An arginine on a loop at one end of the site offers a binder a long stem to lean on and a charged tip to pair with. It belongs to the target, a carboxypeptidase regulatory-like domain-containing protein from Pirellulaceae, and our binder is a 75-residue helical miniprotein. All structures and binding effects below come from computation rather than bench measurements.

Target sequence: MRIKALLGLTILTLLIGCGSGETKGLVTGQVQLDGTPVEMGQIFFEPLDGDSPVGVGVIDHGSFRIDCIPGSYKVVITGTRKIPGAPPISNIPGEEIEARESIIPKKYNRETTLQQEVVAGKQTIDFSLKK

Starting binder: DLLEILDKEEEIAEQFFPDDNDLFFAFKKLFKALKSELKRDDDDDDERRKLIKQLLKQQKQYLKQLIYEKLQRQQ

Backbone model:
């Protein structure tokens, strides 16, 4: 009698888990450090449960977009800015690149404690970081 | 082919840079994201291609910056 009810719950649980994986979260937003948009960087949504792919976005003038599976994520942010007054690096004409420095504190990158829940559909999520 | 090139770039970069370098940390994260995107058999749409192009561009920038910093420190 009670064994049939237990089997029913198990089957229902499996069906629920099987049917929900196709809807994506479409996350856009802004990343600022001390109120200034992060000019260039990356933002990573690393799944806390370990089954989903890592979500990745490019930060461009503060703006980012990540498409990922709904779930709970650890957030890693990296970013750079132009070094004021620094000359271009590389002395090869036409191949100079802008000298840049990393600006994101460790508490938001390698030692991040940022977490974010992502739901299905479009959502705006902003990150206001402090040094 | 591209994955093989990326693997060689990471191997070379690990020989030259300490684990606590912030640019190298970002480079490694970017490398893992690129490999993951290149291995996906999902939809190959314009947004995915745009993302891969942007990640490759940033990886090249980080690698050049890392190499430049290493050469400056060897003086």
């Amino acid at each position: 009698m009670r064994i049939k009810a237990l089997l029913g719950l198990t089957i229902l649980t499996l069906l629920i888990g099987c049917g929900s994986g196709e809807t994506k979260g479409l996350v856009t937003g802004q990343v600022q450090l001390d109120g200034t948009p992060v000019e260039m960087g990356q933002i990573f949504f690393e799944p806390l449960d370990g089954d989903s792919p890592v979500g990745v976005g490019v930060i461009d003038h503060g703006s980012f977009r990540i498409d990922c599976i709904p779930g709970s994520y650890k957030v890693v942010i990296t970013g750079t800015r132009k070094i004021p007054g620094a000359p271009p690096i590389s002395n090869i004409p036409g191949e100079e690149i802008e000298a840049r420095e990393s600006i994101i504190p460790k508490k938001y990158n390698r030692e991040t404690t940022l977490q974010q829940e992502v739901v299905a559909g479009k959502q705006t999520i902003d990150f206001s970081l402090k040094k | 082919d591209l994955l093989e090139i990326l693997d060689k770039e990471e191997e070379i970069a690990e020989q030259f840079f300490p684990d606590d370098n912030d640019l190298f940390f970002a480079f490694k994260k970017l490398f893992k994201a690129l490999k993951s995107e290149l291995k996906r058999d999902d939809d190959d749409d314009d947004e995915r291609r745009k993302l891969i192009k942007q990640l490759l561009k940033q990886q090249k920038q980080y690698l050049k910056q890392l190499i430049y910093e290493k050469l400056q420190r060897q003086q």

That arginine is R110. The binder's helix 2 meets it through D22 and F25, then runs across the target's strands past F44 and V56. Helix 3 covers target V58, M40 and Q42 before reaching the loop bearing I89 and I97. Mutations are always in the binder, and each mutant is compared with the baseline, the best design up to that point.

## Mutant 1: Q54H

Predicted binding is much weaker with Q54H. The helix 3 glutamine rests against target V58, whereas the mutant has no reliable docked position. A rigid ring may fit poorly where a slender side chain lies comfortably.

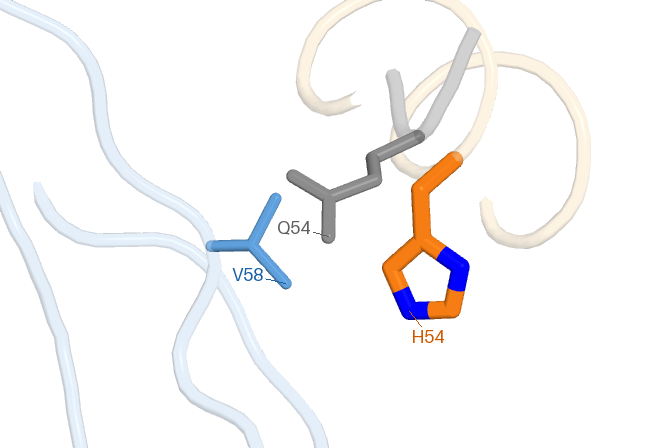
Q54H beside target V58, with the old side chain gray, the new one orange and target residues blue. Each close-up shows one of several predicted models, with close polar atoms joined by dashes; some don't hold up in repeat predictions, and the text doesn't count them.

## Mutant 2: L23V+F25L

L23V+F25L is predicted to bind far worse, with no dependable binding mode. Both sit in helix 2, where L23 only grazes target T80 and S102 but F25 lies against target V76, N109 and R110. Losing the broad aromatic face is the likelier cause, though the pair cannot prove it.

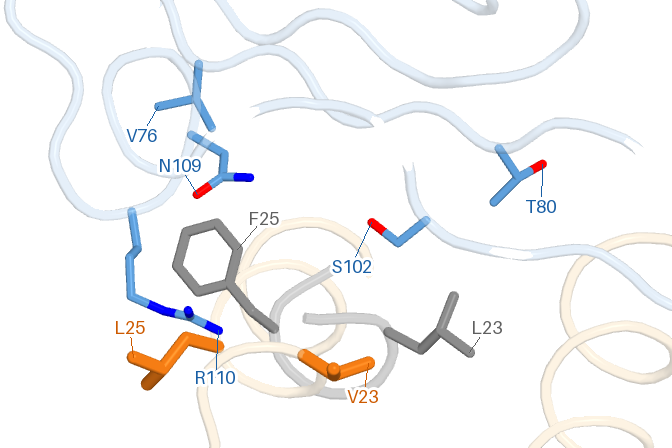
L23V+F25L overlaid on the earlier design's pose, with target V76, T80, S102, N109 and R110.

## Mutant 3: E47H

E47H is predicted to improve binding and becomes the baseline. In helix 3, the glutamate forms a salt bridge with target R65. Histidine gives that up and lies against both R65 and target D67, while binder L55 loses touch with target V56. A mostly neutral ring plausibly suits this mixed-charge patch better, since an acid attracted to R65 also has to tolerate D67.

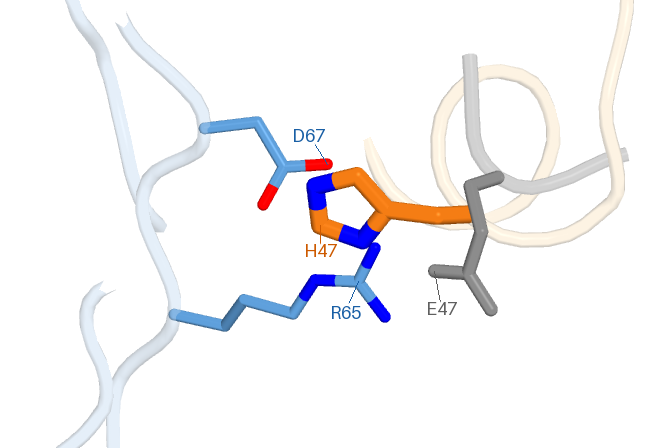
E47H with target R65 and D67.

## Mutant 4: L55Q

With L55Q, predicted binding is far weaker. The helix 3 leucine sits against target V58, and with glutamine the binder finds no convincing placement. A polar amide is probably costly to bury against valine, which offers it no side-chain hydrogen bond.

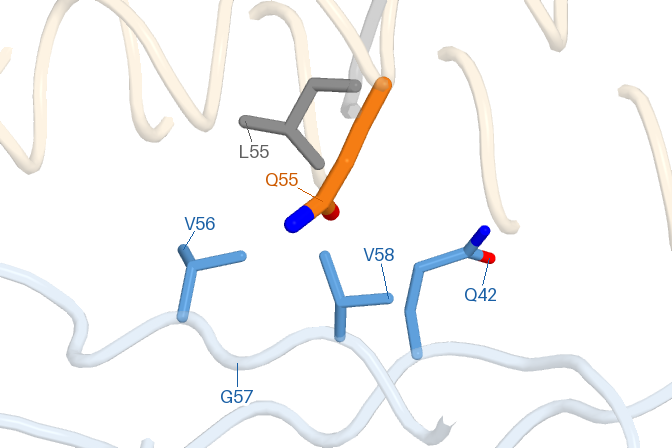
L55Q with target Q42, V56, G57 and V58.

## Mutant 5: L23F+E37D

This helix 2 pair, L23F+E37D, is predicted to bind worse. F23 settles against target T78 and T80, but the shorter D37 leaves target V56 and only brushes P53. The binder shifts: its F25 loses target T78 and N109, and its A26 moves from T78 to F44 and V76. The rearrangement may cost more than it gains, and either mutation could be behind it.

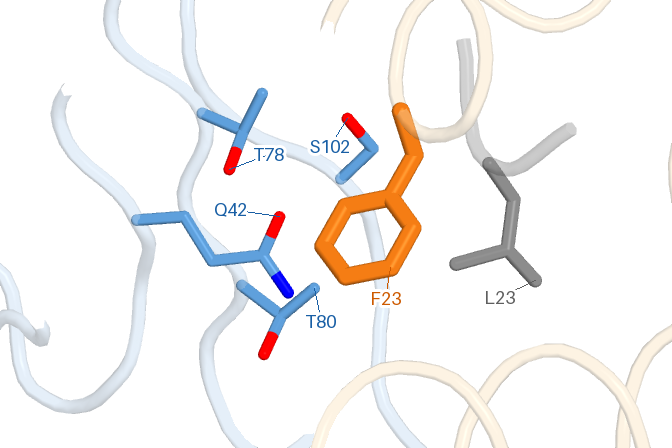
L23F with target Q42, T78, T80 and S102.

## Mutant 6: Q54E+Q65N

Q54E+Q65N, both in helix 3, leaves predicted binding about the same. E54, shaped much like glutamine, still rests on target V58. N65 keeps the hydrogen bond to the backbone of target R100, adds one to that of E98, and lies against I89 and R100. The extra contacts bring no net benefit, so the baseline stands.

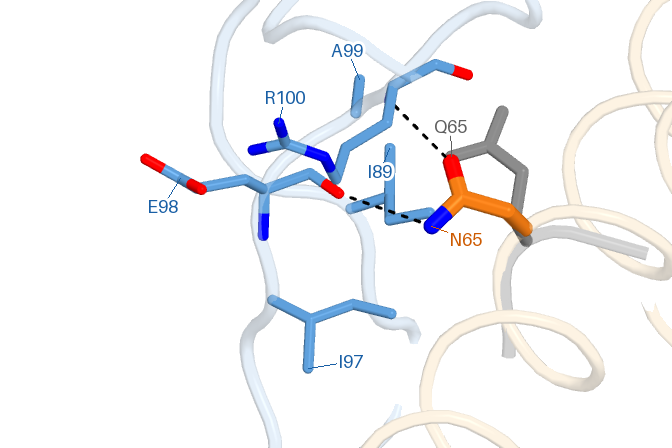
Q65N with target I89, I97, E98, A99 and R100.

## Mutant 7: S36Q+Q58H

Predicted binding is stronger with S36Q+Q58H, and both mutations carry forward. In helix 2, serine has no lasting contact, whereas the longer Q36 reaches target P53 and V54 and hydrogen bonds to the V54 backbone. In helix 3, H58 gives up glutamine's bond to the target G41 backbone, keeps the bond to Q42, and covers V58 as well as M40. Histidine can supply both a flat surface and a polar edge, which seems apt here, but the credit cannot be divided.

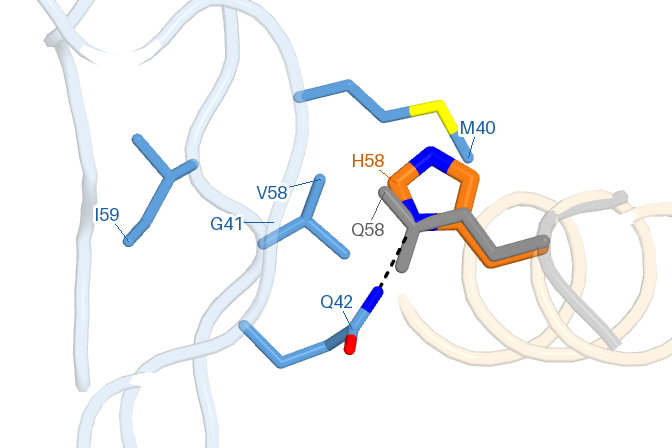
Q58H with target M40, G41, Q42, V58 and I59.

## Mutant 8: L23F

On its own, L23F makes little difference to predicted binding. The ring lies on target T80 and E101, where leucine only skims T80 and S102. Binder D22 and Y62 gain contacts while Q65 loses target I89. This casts some suspicion on E37D in mutant 5, although the baseline has changed since.

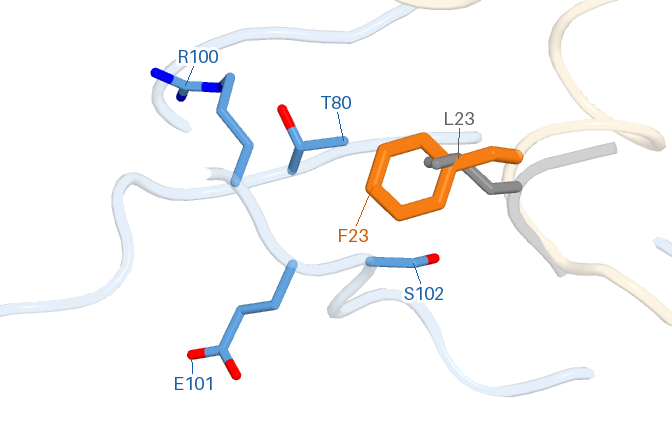
L23F with target T80, R100, E101 and S102.

## Mutant 9: K64Q+Y68N

K64Q+Y68N is predicted to bind about as well as the baseline. Late in helix 3, Q64 drops lysine's hydrogen bond to the target E95 backbone, keeps I97 and picks up I92. N68 touches target I89 as tyrosine does. Elsewhere, binder Y62 loses target T80 and binder Q65 loses I89, so the changes may roughly cancel.

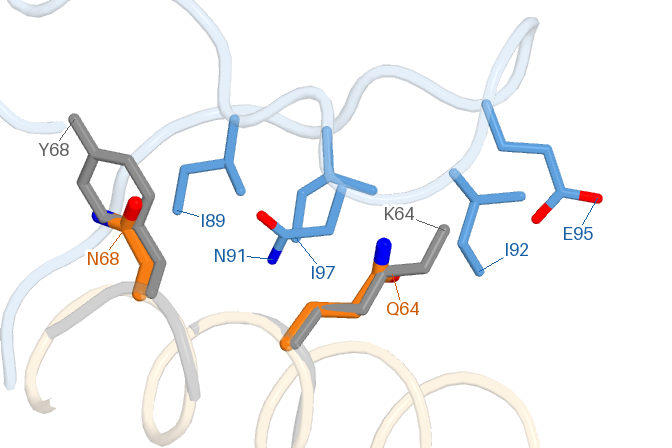
K64Q+Y68N with target I89, N91, I92, E95 and I97.

## Mutant 10: L23H+Y68N

Predicted binding holds steady with L23H+Y68N. H23 replaces leucine's glancing contacts with a hydrogen bond to the target R100 backbone, and N68 stays on target I89. A hydrogen bond at the rim may gain little because water already satisfies the same groups.

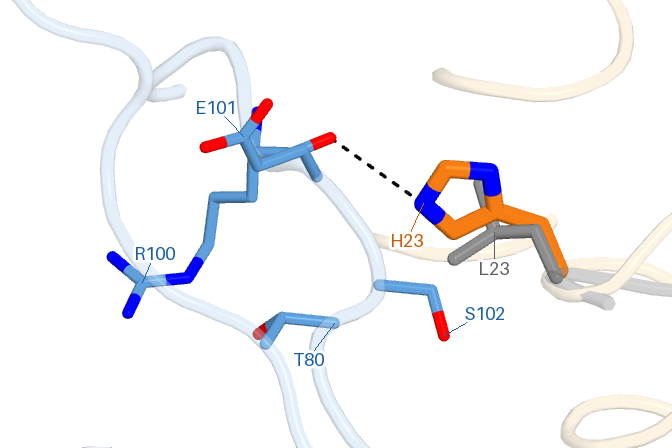
L23H with target T80, R100, E101 and S102.

## Mutant 11: Y68N

Y68N alone has no clear effect on predicted binding. Either side chain touches target I89, and binder Q65 gains a hydrogen bond to the target E98 backbone. The aromatic ring appears dispensable here.

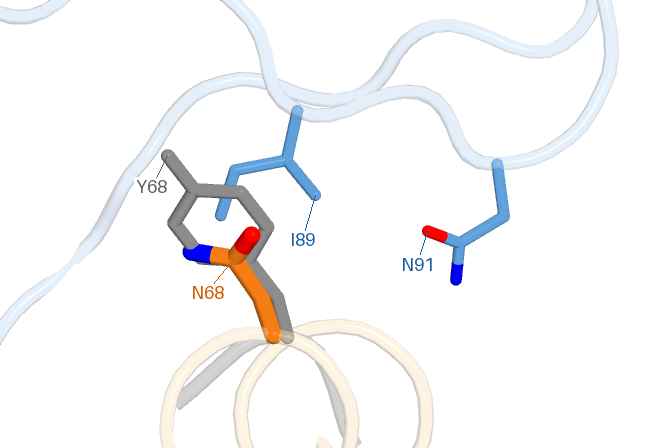
Y68N with target I89 and N91.

## Mutant 12: K8I+R48T

K8I+R48T is predicted to impair binding severely, leaving no trustworthy docked model. Neither K8 in helix 1 nor R48 in helix 3 has a persistent target contact, so the interface does not explain this. Both replacements are β-branched and remove a positive charge, which might unsettle the binder's own helices.

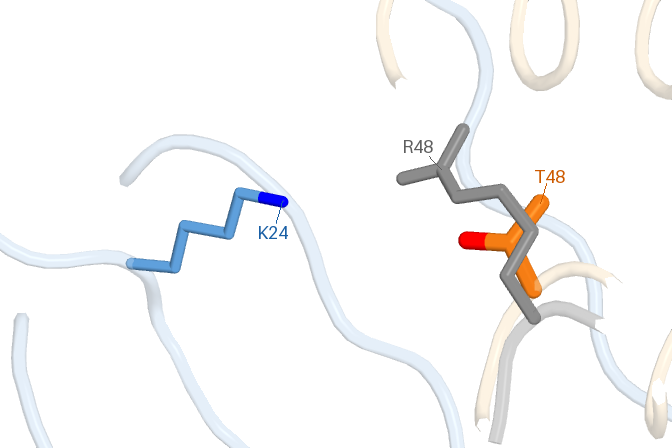
R48T with target K24.

## Mutant 13: L23F+L71K

For L23F+L71K, predicted binding is essentially unchanged. F23 again meets target T80 and E101, while position 71 in helix 3 only brushes target N91 as either leucine or lysine. Binder K64 trades its bond to the target E95 backbone for a backbone hydrogen bond with N91. Position 71 seems too peripheral for the new charge to matter.

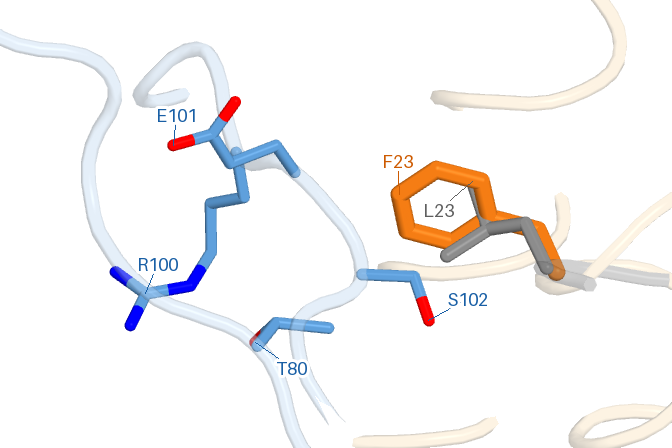
L23F with target T80, R100, E101 and S102.

## Mutant 14: L30M+K64Q

L30M+K64Q is predicted to bind better and becomes the baseline. In helix 2, M30 lies on target Q42 just as leucine does. Q64 keeps target I97 and exchanges the E95 bond for a backbone hydrogen bond with N91. Binder Y62 gains target M40, while binder A33 and E37 lose target F44 and V56, respectively.

Flexible methionine may let the helices seat more comfortably around Q42. K64Q brings no gain alongside Y68N, which hints at a role for L30M, but neither mutation is tested alone.

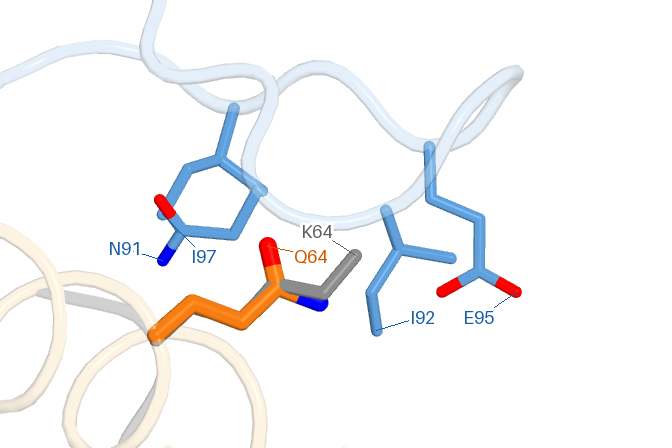
K64Q with target N91, I92, E95 and I97.

## Mutant 15: L23F+Y68N

On the new baseline, L23F+Y68N leaves predicted binding roughly level. F23 spreads over target T80, R100 and E101, where leucine only grazes T80. N68 keeps target I89 and adds a hydrogen bond to N91. These look like more rim contacts of little value.

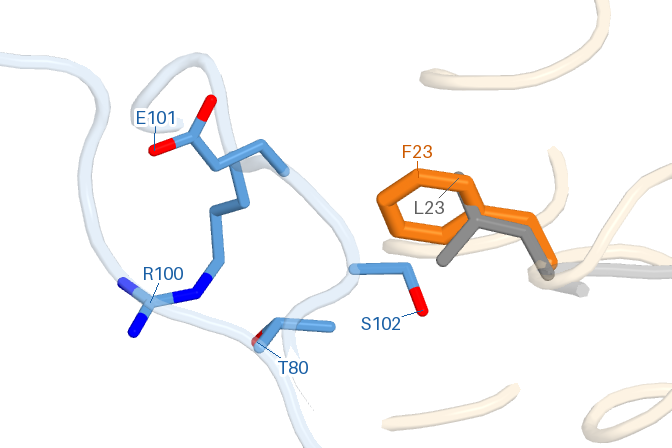
L23F with target T80, R100, E101 and S102.

## Mutant 16: L23F

With L23F alone, predicted binding is again much the same. The ring covers target T80, R100 and E101, and binder D22 hydrogen bonds to target S102. Binder D45 also comes close to target D67, a like-charge pairing that could offset a small gain.

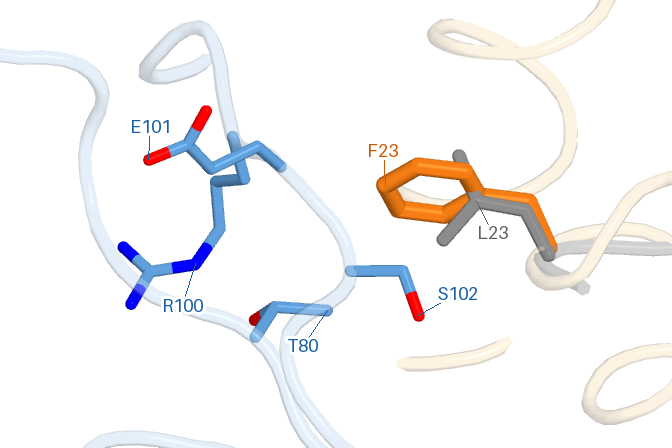
L23F with target T80, R100, E101 and S102.

## Mutant 17: F25Y+L55D

F25Y+L55D is predicted to bind much worse, and no credible complex emerges. In the baseline, F25 lies on target V76, T78, N109 and R110, and L55 on target V56 and V58. Aspartate brings a charge to valines where even neutral glutamine fares badly, which could explain the whole loss. The effect of tyrosine's hydroxyl remains unknown.

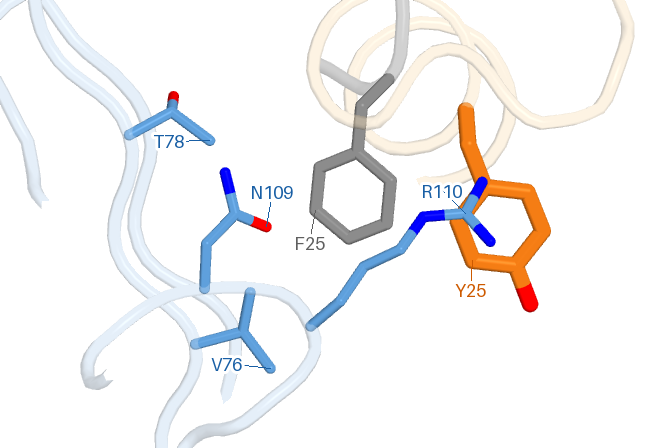
F25Y with target V76, T78, N109 and R110.

## Mutant 18: A33R+K60E

Predicted binding is weaker with A33R+K60E. In helix 2, R33 keeps alanine's contact with target V56 and bonds to the V54 backbone, but binder Q36 loses its own bond there and its contact with target P53. In helix 3, E60 forfeits lysine's salt bridge with target E95. Binder N21 also loses its bond to target R110. Crowding by arginine, the charge reversal, or both could be responsible.

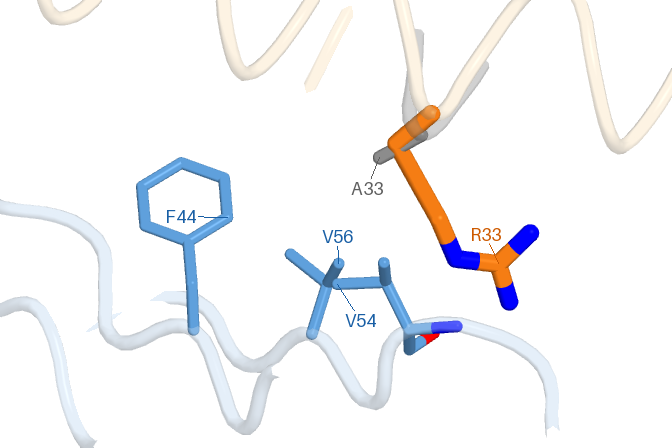
A33R with target F44, V54 and V56.

## Mutant 19: Q54N

Q54N scarcely alters predicted binding. The shorter amide still rests on target V58. With glutamate also tolerated in mutant 6, the trouble with histidine looks like a matter of ring shape or bulk.

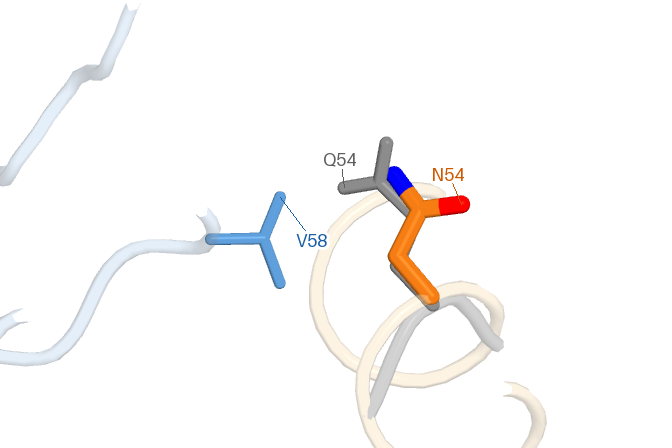
Q54N with target V58.

## What the predictions favor

The best design carries L30M+S36Q+E47H+Q58H+K64Q. Its interface is modelled with confidence, and it is predicted to bind far better than the start.

Final binder: DLLEILDKEEEIAEQFFPDDNDLFFAFKKMFKALKQELKRDDDDDDHRRKLIKQLLKHQKQYLQQLIYEKLQRQQ

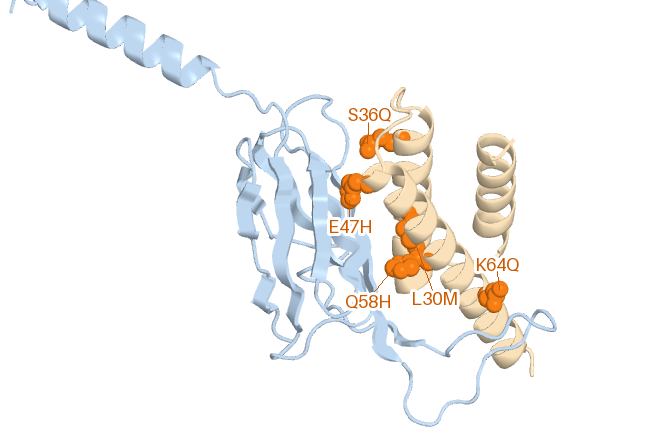
The final complex, with the target pale blue, the binder pale orange and side chains that differ from the start as orange spheres.

On helix 3, the predictions favor hydrophobic L55 over target V56 and V58, a slender polar side chain at 54, and histidine at 47 against target R65 and D67. Binder H58 and Y62 cover target M40 while hydrogen bonding to Q42. Farther along, binder K60 pairs with target E95 and binder Q64 rests on target I97.

On helix 2, the favored arrangement has acidic D22 and aromatic F25 at target R110, K29 paired with target E46, flexible M30 on target Q42, small A33 on target V56, and Q36 reaching the target V54 backbone. Support for positions 25, 30, 33, 36, 58, 60 and 64 comes from paired mutations, and D22, K29 and Y62 are never varied.

The predictions argue against polar or charged residues at 55 and histidine at 54. More tentatively, they discourage shrinking F25, shortening E37, enlarging A33, reversing the charge at 60, and placing β-branched residues at 8 and 48. Extra contacts at 23 and 68 bring no predicted gain, so this target seems to care most about a close fit over its strands.